Mutating an antibody Fv against NEDD8

The target is the ubiquitin-like protein NEDD8.

Target sequence: MYIKLTLTGKEIEIDIEPTDKVERIKERVEEKEGIPPQQQRLIYSGKQMNDEKTAADYKIQGGSVLHLVLALRGGCVFHEPGAFTSWH

Starting Fv, numbered sequentially along each chain: VH: QVQLQESGPGLVKPSETLSLTCTVSGFSVNEYEGHWVRQAPGKGLEWLGVIDEKGLTNYNTPFTSRLTISVDTSKNQFSLKLSSVTAADTAVYYCAREEDLPLDHWGQGTLVTVSS VL: EIVLTQSPDFQSVTPKEKVTITCRASQSIDYFLHWYQQKPDQSPKLLIKHASELESGIPSRFSGSGSGTDFTLTINSLEAEDAATYYCQQSVIEPYTFGQGTKLEIK

Predicted complex (target, then binder):
């Protein structure tokens, strides 16, 4: 199923399964945007999502919008530019 | 009963290191992110930095060379060290917990004065 | 860095009146804007999270609205105990930043 992620009004779309853990969702964001999962925080329905829980645990469906917040811990820089990395 | 309490010396000499500890209760430091925020007398709030449950840190840009935040899970504490202090570092220092992005609980604050 | 600009810096208000405080972000922060109240000699206290969600234990006379870049804190019927300084804060991108503050005083 396709879901949307937003950061500061910019949006990307990723394909996930209901059984995917949040950690796996962050990995798909990394594949697309180059942001390490440890620097990603995903918010859905006002709650920060837990890496060990699944998309189904949060009742995420096709067309759902997740909010990406950047926790720039560890001082890592992104290696691959994308829609979100243009904020550099 | 979520509580945070700052502790440390209230007076620090210029050029020395300011060292504070936040002792928490009602939650574990490995469950939530800990933040430090300061407020100079009569001024606004200034975010200093954060330590997450994995021990990873980020610091506000002016402080990247002088600030160290650390965690001691066995004591349920996180700490701040700010080196090479000047009078401009005189402030009330707060520790705070983050839940779902806002800083939902704050310590009472401790005044640190930098003076000869 | 995301700059938050509050308006007004200071307001003297009469009890029972409606008070509106604004916060403008230098770029979109979606709804990740939080409001804090700080009374003299006290630590900040979370009032409103995620632009509009009232924190547990906060009186219903407080409300928040907005998204994107423009946000509002409203006190519908001001009480004397609401004399304080109010700060907005964003948590979309580190470093977290605060507005410069709005001081409310009672006439």
């Amino acid at each position: 199923m396709y879901i949307k992620l937003t950061l500061t009004g910019k949006e990307i779309e990723i394909d996930i399964e209901p059984t995917d853990k949040v950690e796996r969702i962050k990995e798909r964001v990394e594949e697309k945007e180059g942001i390490p999962p440890q620097q990603q925080r995903l918010i859905y329905s006002g709650k920060q999502m837990n890496d060990e829980k699944t998309a189904a645990d949060y009742k995420i469906q096709g067309g759902s919008v997740l909010h990406l917040v950047l926790a720039l811990r560890g001082g890592c820089v992104f290696h691959e530019p994308g829609a979100f990395t243009s904020w550099h | 009963q979520v509580q945070l309490q700052e502790s440390g010396p209230g007076l620090v000499k210029p050029s020395e290191t300011l060292s504070l500890t936040c002792t928490v209760s009602g939650f574990s430091v490995n469950e939530y992110e800990g933040h430090w925020v300061r407020q100079a007398p009569g001024k606004g709030l200034e975010w200093l930095g954060v330590i997450d449950e994995k021990g990873l840190t980020n610091y506000n840009t002016p402080f990247t060379s002088r600030l160290t935040i650390s965690v001691d899970t066995s004591k349920n504490q996180f700490s701040l060290k700010l080196s090479s202090v000047t009078a401009a570092d005189t402030a009330v220092y707060y520790c705070a917990r983050e839940e779902d992005l806002p800083l939902d609980h704050w310590g009472q604050g401790t005044l640190v004065t930098v003076s000869s | 860095e995301i700059v938050l600009t509050q308006s007004p810096d200071f307001q003297s208000v009469t009890p029972k009146e409606k008070v509106t405080i604004t916060c403008r972000a230098s770029q979109s922060i979606d709804y990740f804007l939080h409001w804090y109240q700080q009374k003299p000699d006290q630590s900040p206290k979370l009032l409103i999270k995620h632009a509009s969600e009232l924190e547990s234990g906060i009186p219903s006379r407080f409300s928040g609205s907005g998204s994107g870049t423009d946000f509002t804190l409203t006190i519908n019927s001001l009480e004397a105990e609401d004399a304080a300084t109010y700060y907005c804060q964003q948590s979309v991108i580190e470093p977290y930043t605060f507005g410069q503050g709005t001081k409310l005083e009672i006439k």

All structures and binding outcomes described here are computed predictions, not measurements.

The first trial mutates Y to N at light position 31, in CDR-L1, where the tyrosine rests against target H67. Computed binding stays about the same, and the starting design remains the running best. The shorter asparagine makes no lasting target contact, which suggests that the aromatic ring contributes little here.

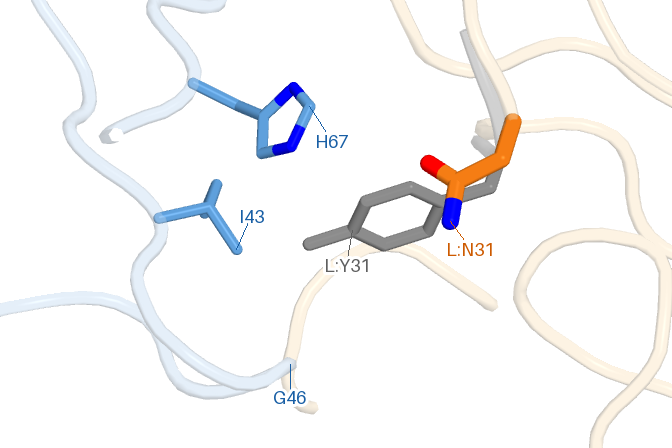
Y to N at light position 31, with the old side chain in gray, the new one in orange, and target I43, G46 and H67 in blue. Dashes in these pictures mark polar contacts in a single prediction; the text goes by what most predictions agree on, which may be fewer bonds.

The second trial combines D to N at heavy position 52, S to R at light position 28 and Y to F at light position 96. Heavy D52 forms a salt bridge with target R73, light S28 lies against target T8, and light Y96 hydrogen-bonds to target R41. Computed binding is essentially unchanged, and the mutations are dropped. Light R28 still meets target T8, while heavy N52 and light F96 only graze their arginines. The lost polar bonds may be dispensable, or gains elsewhere may mask their loss.

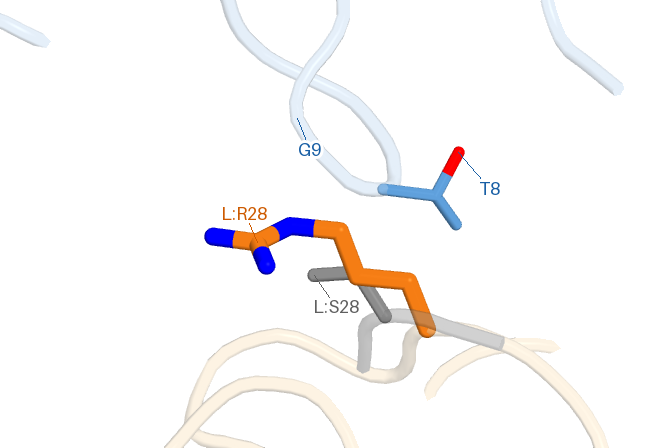
S to R at light position 28, with target T8 and G9.

The third trial mutates Y to E at light position 31, again replacing the ring beside target H67. Computed binding goes up, making this the running best. The glutamate hydrogen-bonds to target H67, and neighboring light D30 gains contacts with target T8. Since asparagine brought no gain, the benefit probably comes from glutamate's reach or charge rather than from removing the ring.

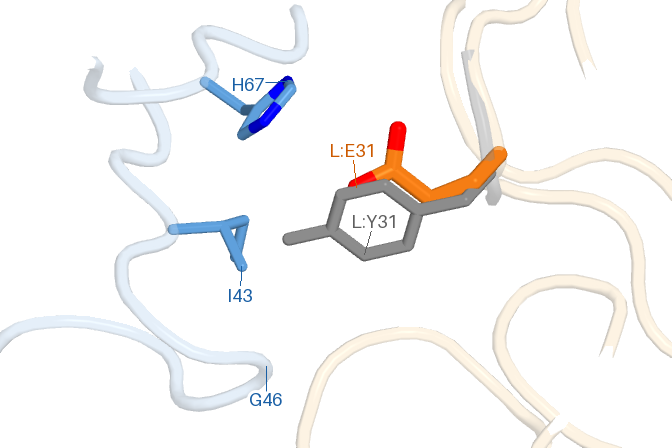
Y to E at light position 31, with target I43, G46 and H67.

The fourth trial makes D to N at heavy position 52, L to F at heavy position 101 and E to D at light position 94. Both acids pair with target R73, and light E94 also contacts target A71 and the L72 backbone. Heavy L101, in CDR-H3, sits on target I43 and V69. Computed binding goes down sharply, and the set is discarded. No reliable bound arrangement emerges, so contacts cannot explain the loss. Phenylalanine might crowd the hydrophobic patch, or aspartate might fall short of its partners.

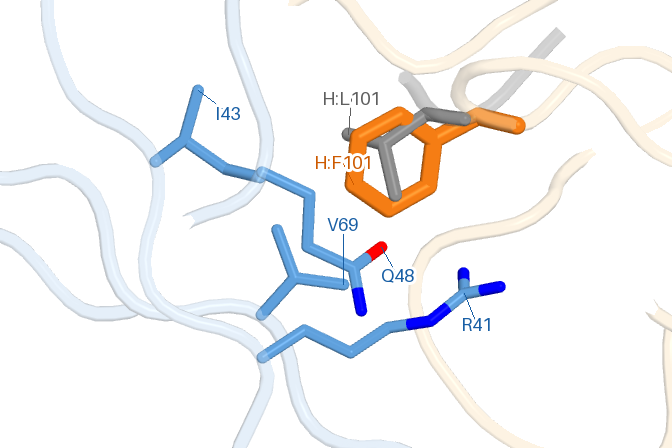
L to F at heavy position 101, with target R41, I43, Q48 and V69.

The fifth trial joins L to F at heavy position 101 with N to G at heavy position 58 and I to V at light position 93. Heavy N58 lies along target L72 and R73, while light I93 only brushes target T8 and L70. Computed binding goes far down, and the running best stands. The complex again cannot be placed with confidence. Suspicion falls on the phenylalanine shared with the previous trial, although neither trial isolates it.

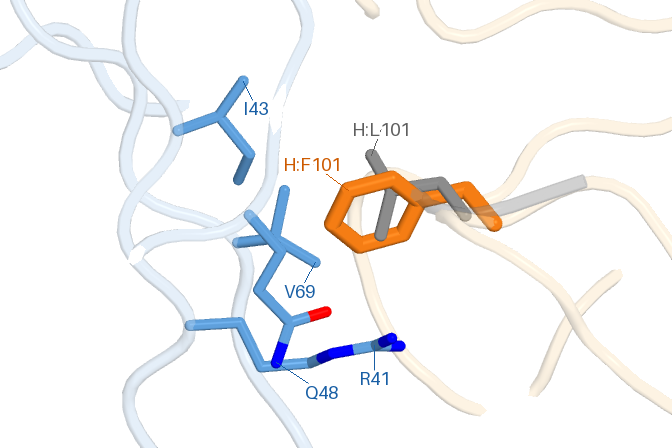
L to F at heavy position 101, beside target R41, I43, Q48 and V69.

The sixth trial makes D to N at heavy position 100, D to I at light position 30 and S to A at light position 91. Heavy D100 forms a salt bridge with target K47 and bonds to the target Q48 backbone. Light D30 bonds to the backbone of target T8 and G9, and light S91 grazes target V69. Computed binding goes down steeply, so none is kept. Losing the charge opposite target K47 is a plausible cause, but there is no dependable structure to confirm it.

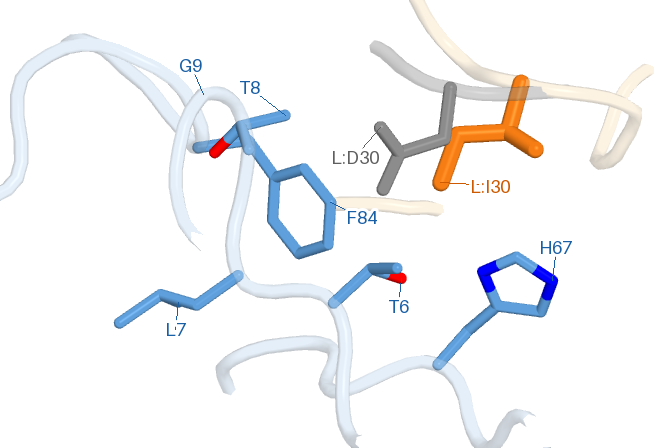
D to I at light position 30, with target T6, T8, G9 and H67.

The seventh trial combines D to I at light position 30 with E to D at heavy position 33 and V to T at light position 92. Heavy E33 forms salt bridges with target R41 and R73, and light V92 shares a backbone hydrogen bond with target L70. Computed binding goes up, and all three mutations enter the running best. Heavy D33 holds target R73, light I30 rests on target T8, and light T92 skims target T8 and V69. Several polar bonds disappear, including that from light E31 to target H67, so the contacts do not explain the gain. Light I30 is evidently acceptable in this company, which points to the other mutations in the sixth trial's loss.

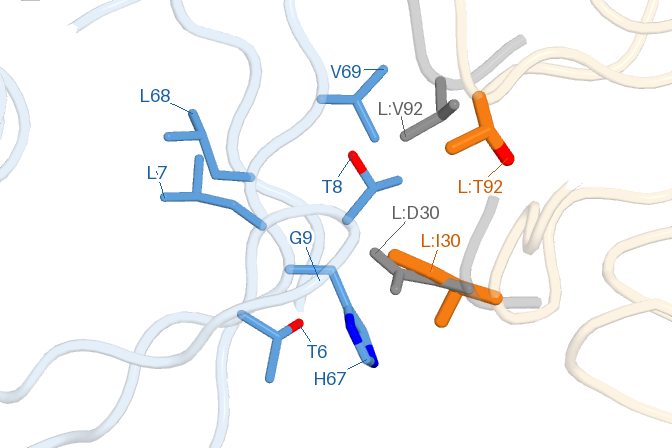
D to I at light position 30 and V to T at light position 92, with target T8, G9, H67 and V69.

The eighth trial mutates E to D at heavy position 31, a CDR-H1 site with no persistent target contact. Computed binding holds level, and the mutation is not retained. The aspartate also stays clear of the target, so shortening this side chain while keeping its charge probably alters little.

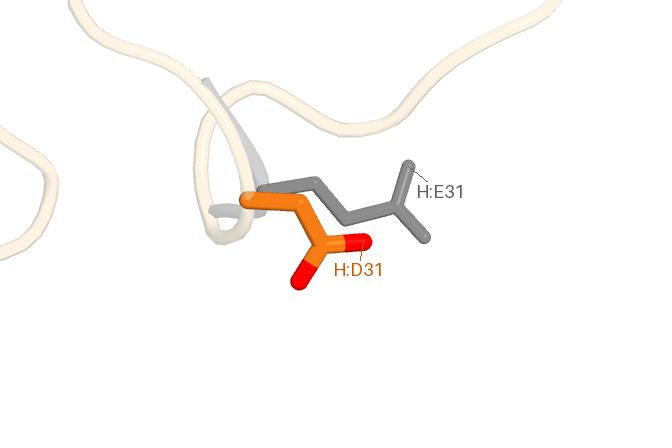
E to D at heavy position 31, with no target residue near enough to draw.

The ninth trial makes Y to W at heavy position 59, T to V at light position 92 and Y to F at light position 96. Heavy Y59 has no stable target partner, light T92 skims target T8 and V69, and light Y96 bonds to target R41. Computed binding goes down, leaving the running best in place. The tryptophan reaches target S86 and H88, but adjacent heavy N58 loses its packing against target L72, and light F96 cannot make the hydrogen bond. That phenylalanine was tolerated in the second trial, so the other mutations may matter more.

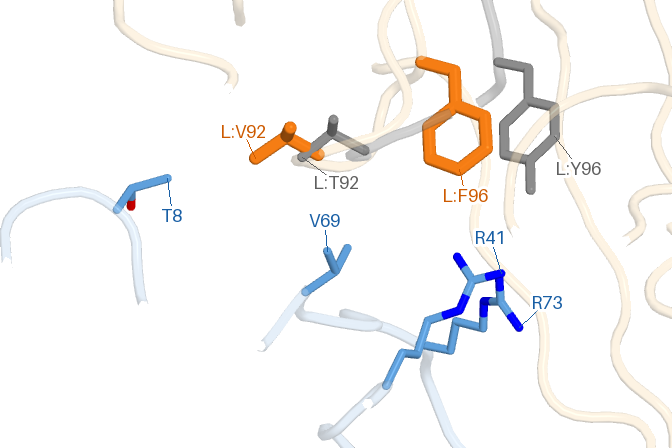
T to V at light position 92 and Y to F at light position 96, with target T8, R41, V69 and R73.

The tenth trial introduces L to W at heavy position 56, Y to N at heavy position 59 and F to H at light position 32. Heavy L56 brushes target R73 and G74, heavy Y59 lacks a target partner, and light F32 covers target I43, H67 and V69. Computed binding goes down greatly, and the set is dropped. Heavy W56 spreads over target Q38, R73 to C76 and S86, heavy N59 stays out of contact, and light H32 loses target I43. A polar ring on a hydrophobic patch may cost more than the tryptophan's broad contact can repay.

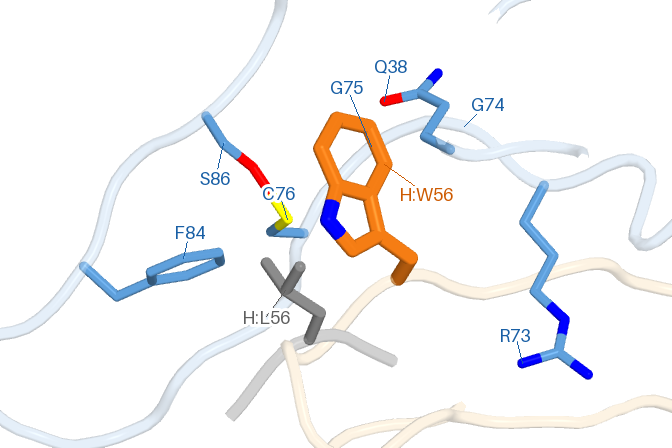
L to W at heavy position 56, with target Q38, R73 to C76 and S86.

The eleventh trial makes E to Q at heavy position 53, E to I at heavy position 99 and P to Y at heavy position 102. None of the old residues touches the target consistently. Computed binding goes up, and all three are carried forward. The new residues make no firm contact either, but heavy L101 now also leans on target R41. The mutations flanking it may reshape CDR-H3, although the contacts leave the cause unsettled.

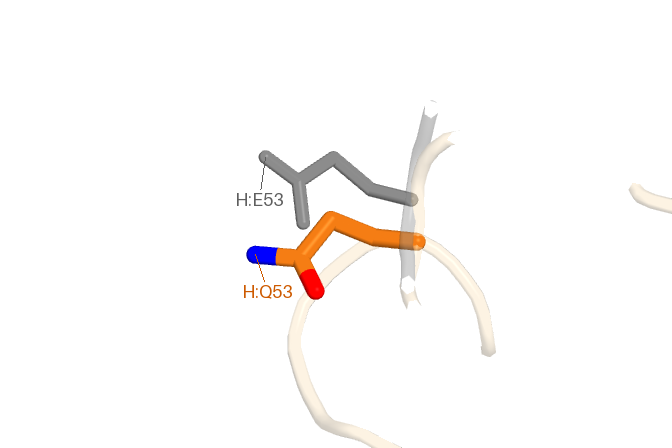
E to Q at heavy position 53, with no target residue near enough to draw.

The twelfth trial mutates F to T at light position 32, whose ring lies across target I43, H67 and V69. Computed binding goes down by a wide margin, so phenylalanine stays. The threonine holds none of those contacts, and light E94 loses its bond to the target L72 backbone. This single mutation suggests that the patch needs a large nonpolar surface, consistent with the histidine result in the tenth trial.

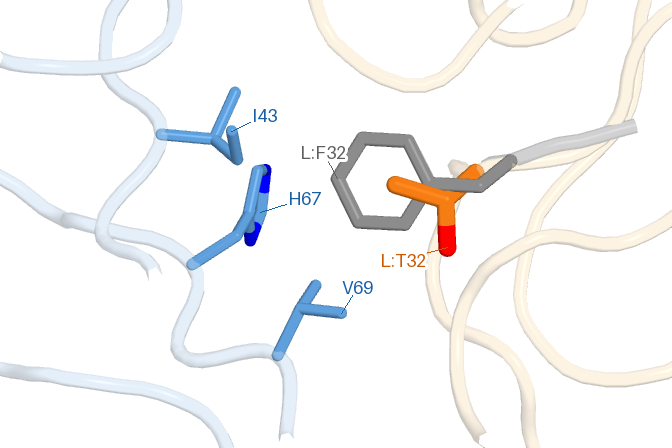
F to T at light position 32, with target I43, H67 and V69.

The thirteenth trial mutates E to W at light position 94, in CDR-L3, where glutamate pairs with target R73 and bonds to the target L72 backbone. Computed binding goes sharply down, and glutamate is retained. The tryptophan settles against target A71 and the binder shifts. Heavy D33 and V50 lose target R73, while heavy K54 gains a salt bridge with target D51. The glutamate probably anchors this target segment in a way that a bulky, uncharged ring cannot.

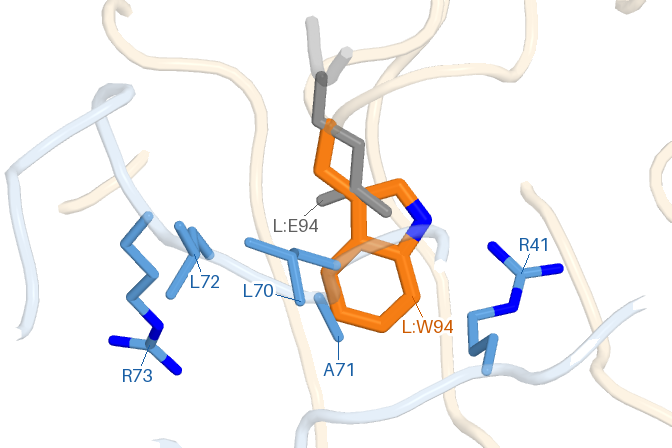
E to W at light position 94, with target R41, A71, L72 and R73.

The fourteenth trial makes S to K at light position 91, I to V at light position 93 and Y to R at light position 96. The serine grazes target V69, the isoleucine has no lasting contact, and the tyrosine bonds to target R41. Computed binding goes far down, and the running best is unchanged. The complex is too uncertain to interpret, but new positive charges near target R41 and R73 would be expected to repel them.

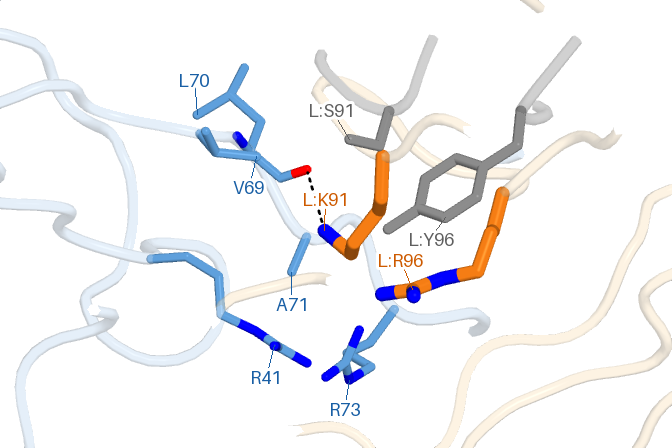
S to K at light position 91 and Y to R at light position 96, with target R41, V69 and R73.

The fifteenth trial combines N to S at heavy position 58, E to Y at light position 31 and T to I at light position 92. Heavy N58 lies along target L72 and R73 and bonds to the backbone of the former. Light E31 just reaches target H67, and light T92 skims target T8 and V69. Computed binding goes down, and the mutations are set aside. Heavy S58 keeps only target R73, light Y31 rests on target H67, and light I92 remains marginal. Losing the backbone bond and undoing the third trial's mutation may both contribute.

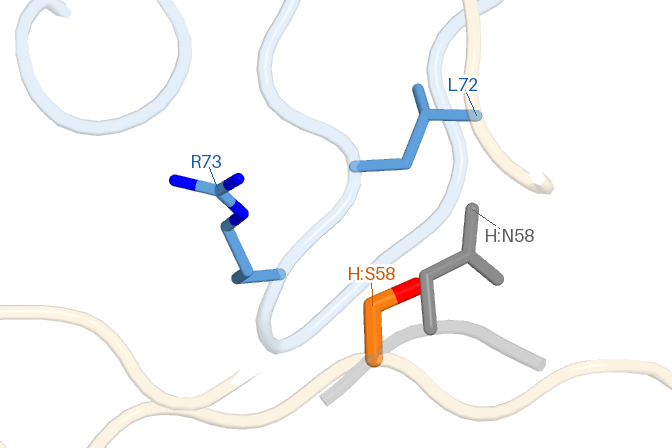
N to S at heavy position 58, with target L72 and R73.

The best design overall comes from the eleventh trial and carries heavy D33, Q53, I99 and Y102 with light I30, E31 and T92. Its computed binding is far above that of the start, and its interface is predicted with moderate confidence.

Final sequence: VH: QVQLQESGPGLVKPSETLSLTCTVSGFSVNEYDGHWVRQAPGKGLEWLGVIDQKGLTNYNTPFTSRLTISVDTSKNQFSLKLSSVTAADTAVYYCAREIDLYLDHWGQGTLVTVSS VL: EIVLTQSPDFQSVTPKEKVTITCRASQSIIEFLHWYQQKPDQSPKLLIKHASELESGIPSRFSGSGSGTDFTLTINSLEAEDAATYYCQQSTIEPYTFGQGTKLEIK

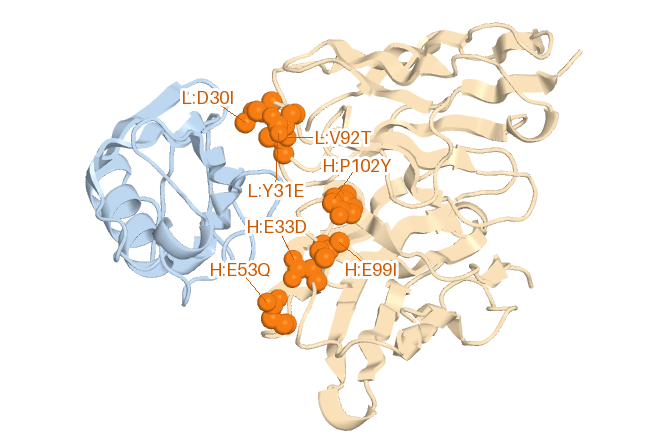
The final complex, with the target in pale blue, the binder in pale orange and the side chains that differ from the start as orange spheres.

The predictions favor a binder that covers target I43 and V69 with well-fitted nonpolar side chains, namely phenylalanine at light 32 and leucine at heavy 101. Around this patch they favor acids facing the target's basic residues: light E94 at R73, heavy D33 at R41 and R73, heavy E98 at R41, and heavy D100 at K47. Heavy N58 and light E94 hydrogen-bond to the target L72 backbone, and light Y96 to target R41. Single mutations give the clearest support for light F32 and E94, and also favor glutamate at light 31.

The predictions argue against a small or polar residue at light 32 and a bulky neutral one at light 94. Less certainly, because the mutations came in groups, they disfavor phenylalanine at heavy 101, loss of charge at heavy 100, a shorter side chain at heavy 58 and positive charges in CDR-L3. Added contact alone does not reliably raise computed binding, whereas loop residues that make no steady target contact can be worth varying.